# Minibinder mutations against a DUF551 domain

A tryptophan on a β-strand marked this site, its indole ring lying among small hydrophobic residues, loop threonines and an arginine. The target was a DUF551 domain-containing protein from Pseudomonadota, and the binder was an 83-residue helical miniprotein. All structures and effects described here were computed, and none was confirmed by experiment.

Target sequence: MITTWRKEITYALKENGETWDDVIACTLSPKQWDIEFDDGYGTSCGKAFTAWTKYHVYFPAVYDGSEWVESVPRNPCDVAKEHVGGQ

Starting binder: NDAEILLSLAQKMASASSSPEKEKVIEEFKKSFGIKTLDDATDFFINFLKDNAGEFESLSDKAQSDIANFPTEIALYFAAKAQ

Predicted complex (target, then binder):
Amino acid sequence: MITTWRKEITYALKENGETWDDVIACTLSPKQWDIEFDDGYGTSCGKAFTAWTKYHVYFPAVYDGSEWVESVPRNPCDVAKEHVGGQ
Amino acid sequence: NDAEILLSLAQKMASASSSPEKEKVIEEFKKSFGIKTLDDATDFFINFLKDNAGEFESLSDKAQSDIANFPTEIALYFAAKAQ
Repeated sequence: MITTWRKEITYALKENGETWDDVIACTLSPKQWDIEFDDGYGTSCGKAFTAWTKYHVYFPAVYDGSEWVESVPRNPCDVAKEHVGGQ
Repeated sequence: NDAEILLSLAQKMASASSSPEKEKVIEEFKKSFGIKTLDDATDFFINFLKDNAGEFESLSDKAQSDIANFPTEIALYFAAKAQ
């Protein structure tokens, strides 16, 4: 399907409870966010980017011929499990 | 020159074909700019983009992609290390 990085990043932000107001920086300009590309079957078509919020790093991901936006936390310890054990 | 060092590292990362090669580039990045955490790297890239916007936009499409992918590779490295 045809999409843009603006649409894909908007969805990824929403999944993390963030908005565009939370975005601090991006390697793409706003004009580049609106360039259309096919996110479907085939090789990666979207222009490479990294975007940052206070809490996450957002980037293109590819799986099974599809392309979208994924993220990792800027502080990975936020996902650390409580460890009860040892002595 | 910080911009020249960063482009060289990003190009090395783009050419790396194995996990050991990628890790070597990341260690060189950490040493070159005093990076210890993902927040250090994030601050570096935010400042780099702010200070070098015009120069970045004048680069070739490949150079722009190499630089754009580099912080993603670094973020994935730090996330993997936390696990």

Binder helices 3 and 4 met the target on either side of that tryptophan, Trp52. Every mutation was made in the binder, on the running best, which was initially the starting design.

## 1. Position 71

The first entry, p.Pro71Thr, brought no predicted change from the running best. In helix 4, threonine kept proline's packing against target Thr50 and Trp52 and added a hydrogen bond to Thr50. Neither this nor a new salt bridge from binder Asp61 to target Lys47 yielded a net gain.

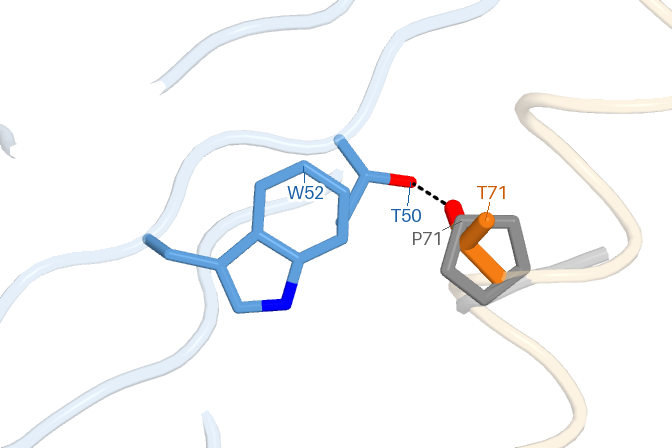
Binder p.Pro71Thr beside target Thr50 and Trp52, with the old side chain gray, the new one orange and target residues blue. The close-ups each come from a single predicted structure, whose polar contacts are dashed; only those that persist from model to model count as bonds in the text.

## 2. Position 72

Given p.Thr72Tyr, the mutant was expected to bind far less well than the running best. Threonine in helix 4 had hydrogen-bonded to target Thr50 and rested against Phe59; tyrosine kept only the latter contact. Binder Leu76 and Ala79 also lost their packing, suggesting that the bulky ring pushed the helix away.

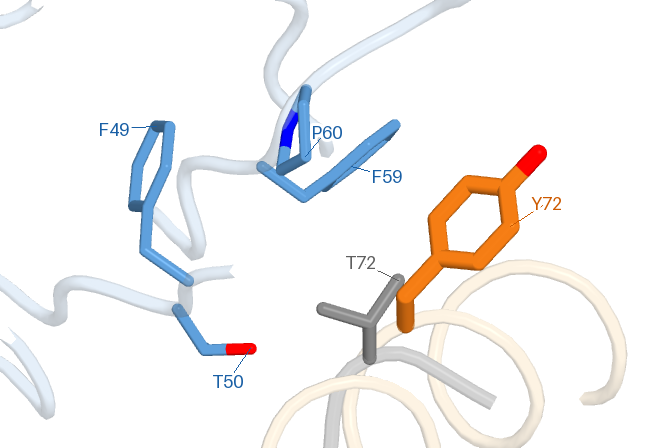
Binder p.Thr72Tyr with target Phe49, Thr50 and Phe59.

## 3. Positions 45, 72 and 79

Here p.Phe45Ile/p.Thr72Asn/p.Ala79Met lowered predicted binding. Isoleucine still touched target Trp52, asparagine hydrogen-bonded to target Thr50 and the Phe49 backbone, and methionine traded target Val72 for Pro73 and Pro76. The backbone hydrogen bond between position 72 and target Thr50 disappeared, as did binder Leu49's contact with target Thr27, but no single mutation could be blamed.

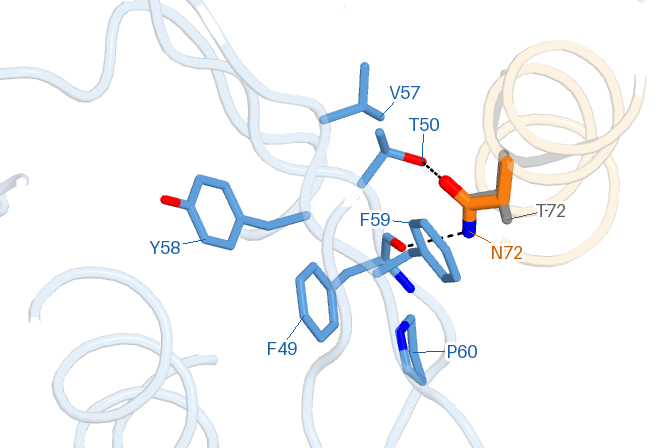
Binder p.Thr72Asn with target Phe49, Thr50 and Phe59.

## 4. Position 79

For p.Ala79Tyr, the predicted call was better. Near the end of helix 4, alanine had reached only target Val72, whereas tyrosine also covered Pro73 and Pro76. Proline rings pair well with aromatic faces, which probably explained the gain. Binder Phe56 also settled against target Thr27. This mutant became the running best.

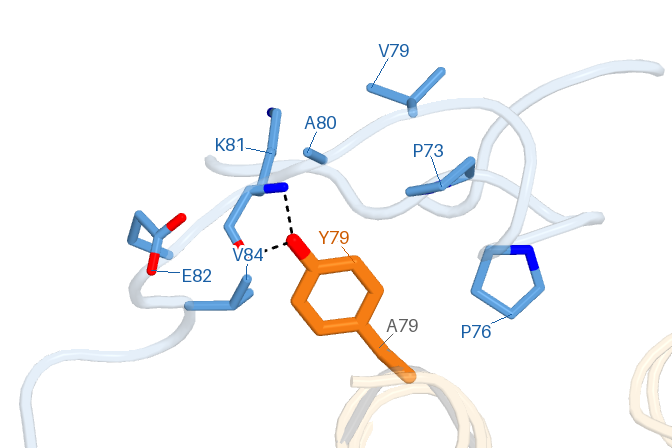
Binder p.Ala79Tyr with target Pro73 and Pro76.

## 5. Positions 11, 19 and 55

The entry p.Gln11Lys/p.Ser19Gln/p.Glu55Leu left predicted binding essentially unchanged. These positions, in helices 1, 2 and 3, made no lasting target contact before or after, which probably explained the indifference.

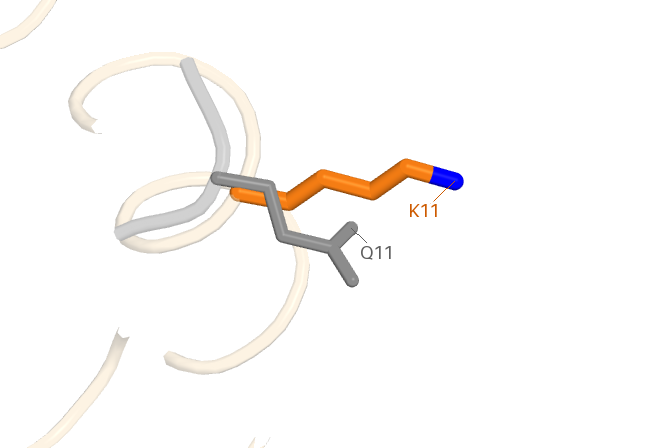
Binder p.Gln11Lys, with no target residue near enough to draw.

## 6. Position 71

With p.Pro71Ala, the mutant was expected to roughly equal the running best. Alanine still lay against target Thr50 and Trp52. Binder Thr72 lost its backbone hydrogen bond to target Thr50, while binder Asp61 paired with target Lys47. As with threonine, the proline ring seemed dispensable.

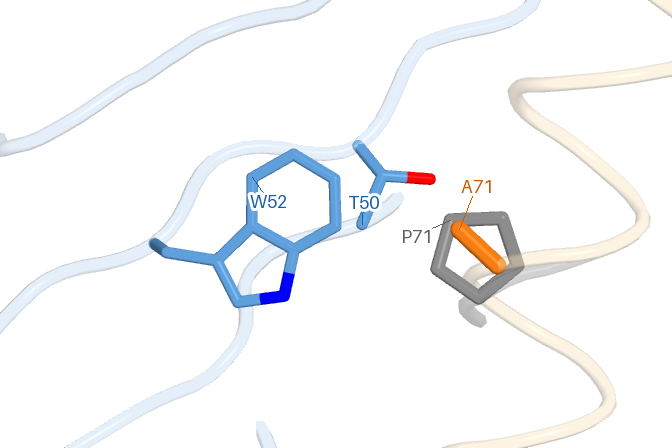
Binder p.Pro71Ala beside target Thr50 and Trp52.

## 7. Position 80

Here p.Ala80Lys kept predicted binding steady. Although next to binder Tyr79 in helix 4, neither side chain engaged the target, so the added charge apparently had no partner.

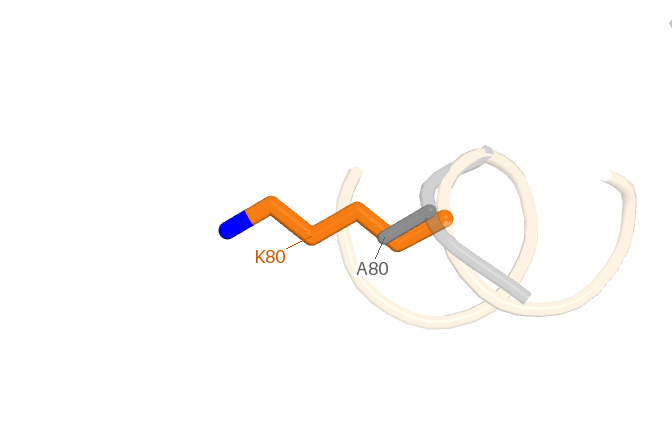
Binder p.Ala80Lys, with no target residue close enough to show.

## 8. Position 45

For p.Phe45Pro, the predicted call was far worse. Phenylalanine had leaned on target Trp52, and the mutant could not be placed reliably on the target. Proline lacks a backbone amide hydrogen and probably disrupted helix 3, besides removing the aromatic contact.

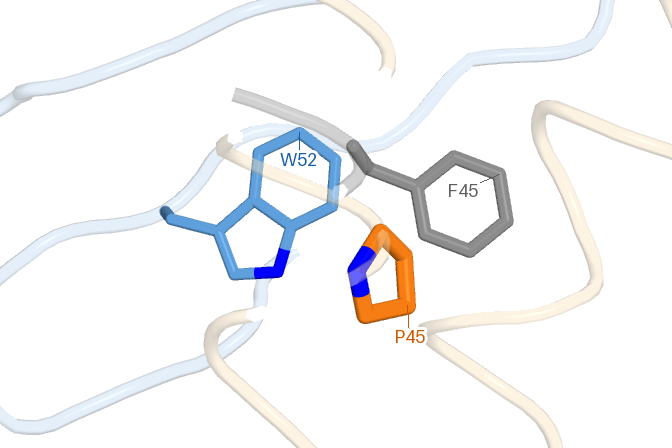
Binder p.Phe45Pro beside target Trp52.

## 9. Position 68

The entry p.Ala68Ser showed no appreciable predicted change. In helix 4, serine preserved alanine's packing against target Thr27 and Ala48 and its backbone hydrogen bond to Thr50. A new hydrogen bond to Thr27 perhaps only repaid the cost of taking the hydroxyl out of water.

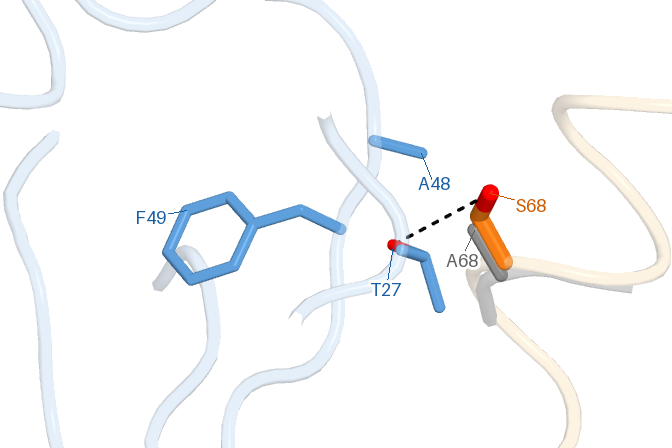
Binder p.Ala68Ser with target Thr27, Ala48 and Phe49.

## 10. Position 64

Given p.Gln64Arg, the mutant was expected to fall short of the running best. Glutamine in helix 4 had only grazed target Gln32 and Lys47. Arginine hydrogen-bonded to Gln32, but binder Tyr79 lost contact with target Pro76. A positive charge near target Lys47 may have been unfavorable, though the contacts did not settle the cause.

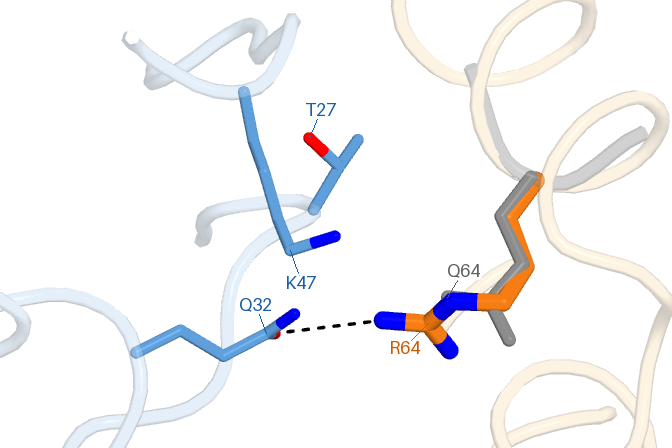
Binder p.Gln64Arg with target Thr27, Gln32 and Lys47.

## 11. Position 79

Here p.Tyr79Arg weakened predicted binding. Arginine stayed against target Val72 and formed a salt bridge with Glu70, but gave up Pro73 and Pro76. The ion pair seemed a poor exchange for an aromatic ring over those prolines.

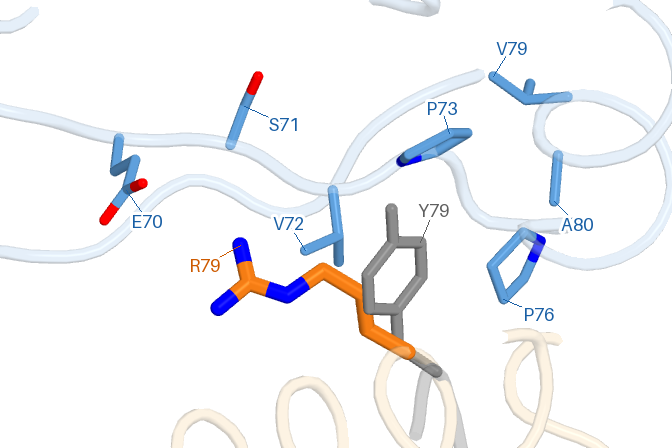
Binder p.Tyr79Arg with target Glu70, Val72, Pro73 and Pro76.

## 12. Positions 43, 56 and 82

For p.Asp43Val/p.Phe56Gly/p.Ala82Val, the predicted call was far worse, with no dependable bound arrangement. Aspartate had brushed target Arg74, phenylalanine had covered Thr27, and alanine had touched Pro76. Glycine and valine both favor helices poorly, so the fold may have suffered, but the effects could not be separated.

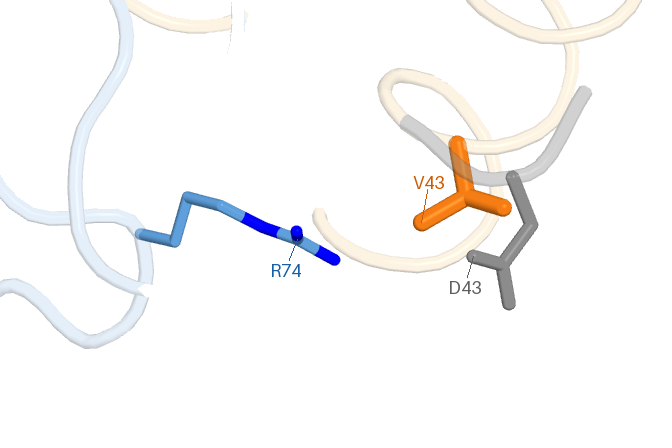
Binder p.Asp43Val near target Arg74, with the mutant laid onto the earlier design's pose.

## 13. Positions 46, 49 and 76

The entry p.Ile46Phe/p.Leu49Lys/p.Leu76Met was a large predicted regression, and its position on the target was uncertain. Isoleucine had fitted against target Ile24 and Ala25, Leu49 against target Thr27 and Trp52, and Leu76 against target Phe59. A lysine charge in this hydrophobic patch was a plausible cause, as was crowding by phenylalanine.

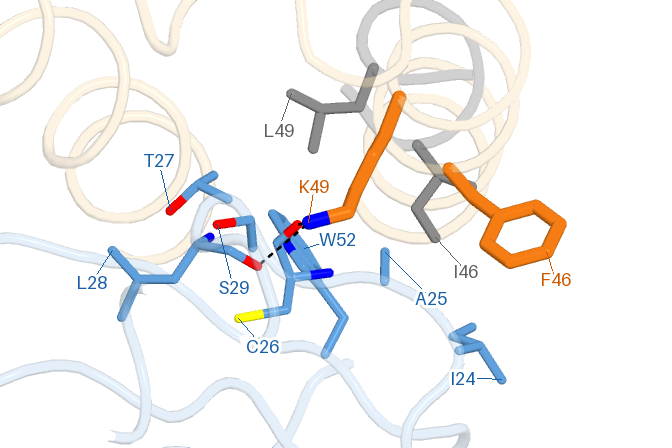
Binder p.Leu49Lys and p.Ile46Phe with target Ile24, Ala25, Thr27 and Trp52.

## 14. Positions 38, 49 and 79

With p.Leu38Phe/p.Leu49Ile/p.Tyr79Ala, the mutant was expected to bind less well than the running best. In helix 3, phenylalanine added target Val57 to leucine's contact with Arg74, and isoleucine retained target Thr27 and Trp52. Alanine uncovered target Pro73 and Pro76, reversing the gain of mutant 4 and probably contributing to the decline.

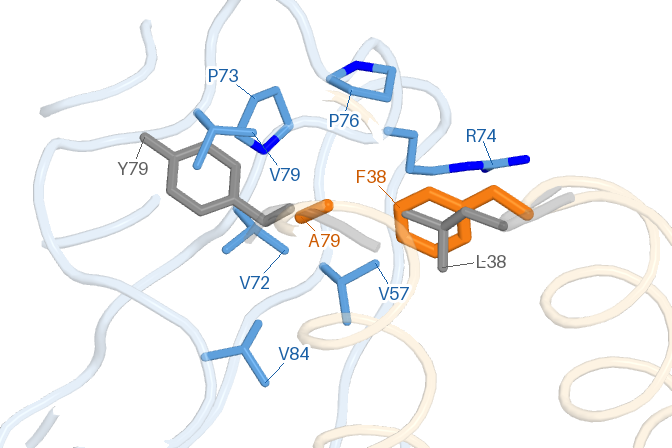
Binder p.Tyr79Ala and p.Leu38Phe with target Val57, Val72, Pro73, Arg74 and Pro76.

## 15. Positions 56, 72 and 79

Here p.Phe56Tyr/p.Thr72Gln/p.Tyr79Gln sharply lowered predicted binding. Tyrosine only skimmed target Thr27, Gln72 lost the hydrogen bonds to target Thr50, and Gln79 retained only target Pro73. Binder Leu76 also left target Phe59. The pattern echoed mutant 2 and suggested trouble at position 72, without isolating it.

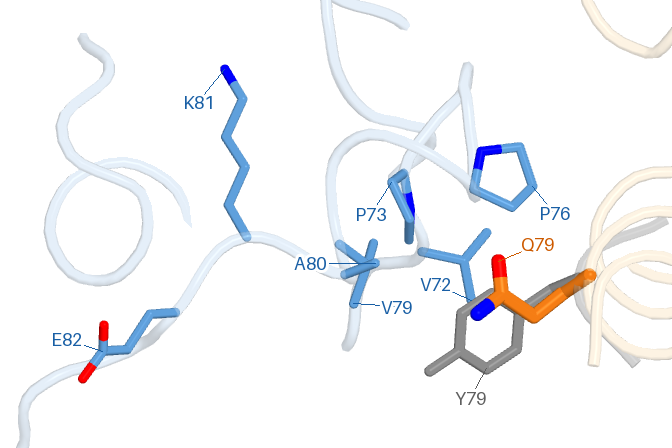
Binder p.Tyr79Gln with target Val72, Pro73 and Pro76.

## 16. Position 45

For p.Phe45Leu, the predicted call was no real difference. Leucine hardly reached target Trp52, binder Leu38 shifted from target Arg74 to Pro76, and binder Asp39 lost its salt bridge to Arg74. The contacts did not explain this tolerance, but it suggested that proline's earlier cost came mainly from the backbone.

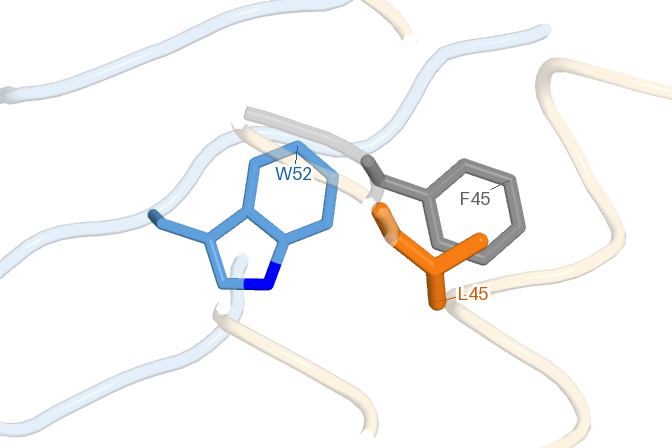
Binder p.Phe45Leu beside target Trp52.

## 17. Positions 39, 43 and 61

The entry p.Asp39Val/p.Asp43Ser/p.Asp61Gly was a predicted regression. Valine abolished the salt bridge to target Arg74, serine lost a faint contact with it, and glycine, like the aspartate before it, only grazed target Lys47. Removing acids near these basic residues probably hurt, although mutant 16 had lost the same bridge without penalty.

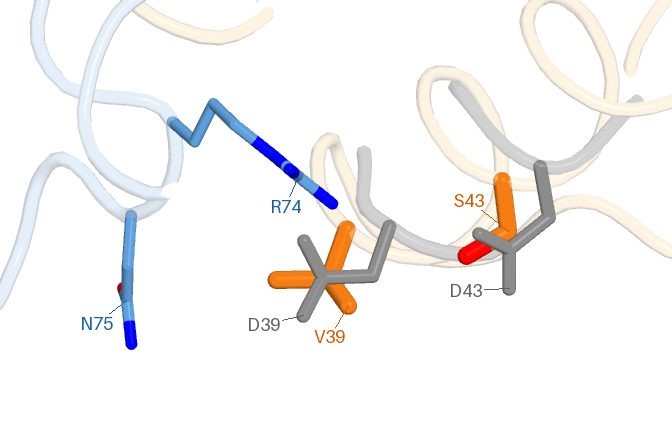
Binder p.Asp39Val and p.Asp43Ser with target Arg74 and Asn75.

## 18. Positions 30, 42 and 82

Given p.Lys30Arg/p.Thr42Ser/p.Ala82Ser, the mutant was expected to surpass the running best. Position 30 in helix 2 remained away from the target, and Ser82 kept alanine's contact with target Pro76. In helix 3, Ser42 replaced threonine's packing on target Trp52 with a hydrogen bond while still touching Arg74, and binder Leu38 gained target Val57. Ser42 was the likeliest contributor, though it was not tried alone. All three mutations were carried forward.

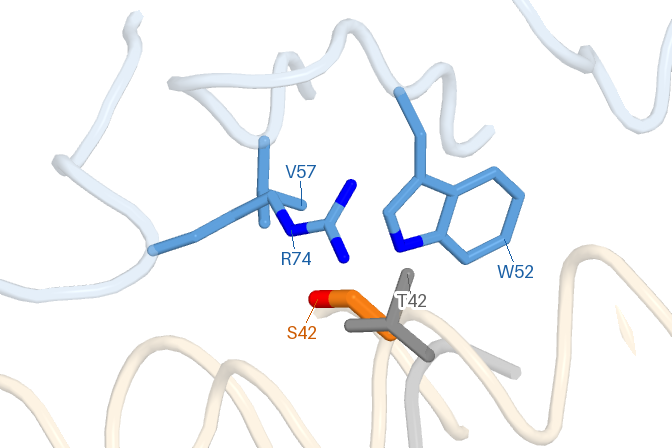
Binder p.Thr42Ser with target Trp52, Val57 and Arg74.

## 19. Position 80

Here p.Ala80Lys, repeated on the new running best, held predicted binding level. The position again made no stable target contact, and alanine was retained.

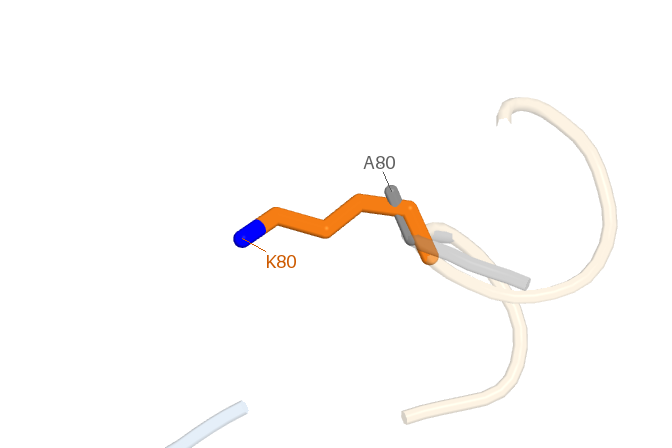
Binder p.Ala80Lys, with no target residue within drawing range.

## The resulting design and the target's preferences

The best design overall was mutant 18, carrying p.Lys30Arg/p.Thr42Ser/p.Ala79Tyr/p.Ala82Ser. It was predicted to bind far better than the start, with a confidently modelled interface.

Final binder: NDAEILLSLAQKMASASSSPEKEKVIEEFRKSFGIKTLDDASDFFINFLKDNAGEFESLSDKAQSDIANFPTEIALYFYAKSQ

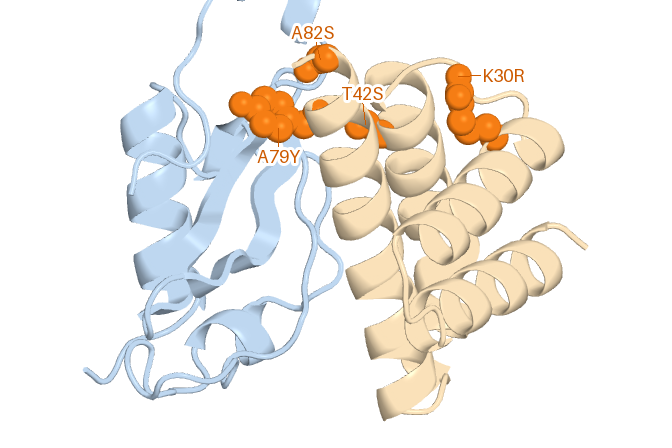
The whole final complex, with the target pale blue, the binder pale orange and side chains differing from the start as orange spheres.

On helix 3, the predictions favored hydrophobic side chains at binder positions 45, 46 and 49 around target Trp52, with Phe56 against target Thr27. Leucine could replace Phe45. The best design also paired a small hydroxyl at 42 with target Trp52, and aspartates at 39 and 43 with target Arg74, although evidence for these came from combined mutations.

On helix 4, they favored threonine at 72, hydrogen-bonding to target Thr50, with Leu76 against target Phe59. An aromatic ring at 79 gave the only improvement traced to a single mutation, although in the final model it packed only against target Val72. Positions 68 and 71 accepted the small residues tried, and extra hydrogen bonds there brought no gain.

The predictions argued against bulk at 72, proline at 45 and arginine at 64 or 79. Less directly, they discouraged putting charge in the hydrophobic patch or removing the acids that faced target Arg74.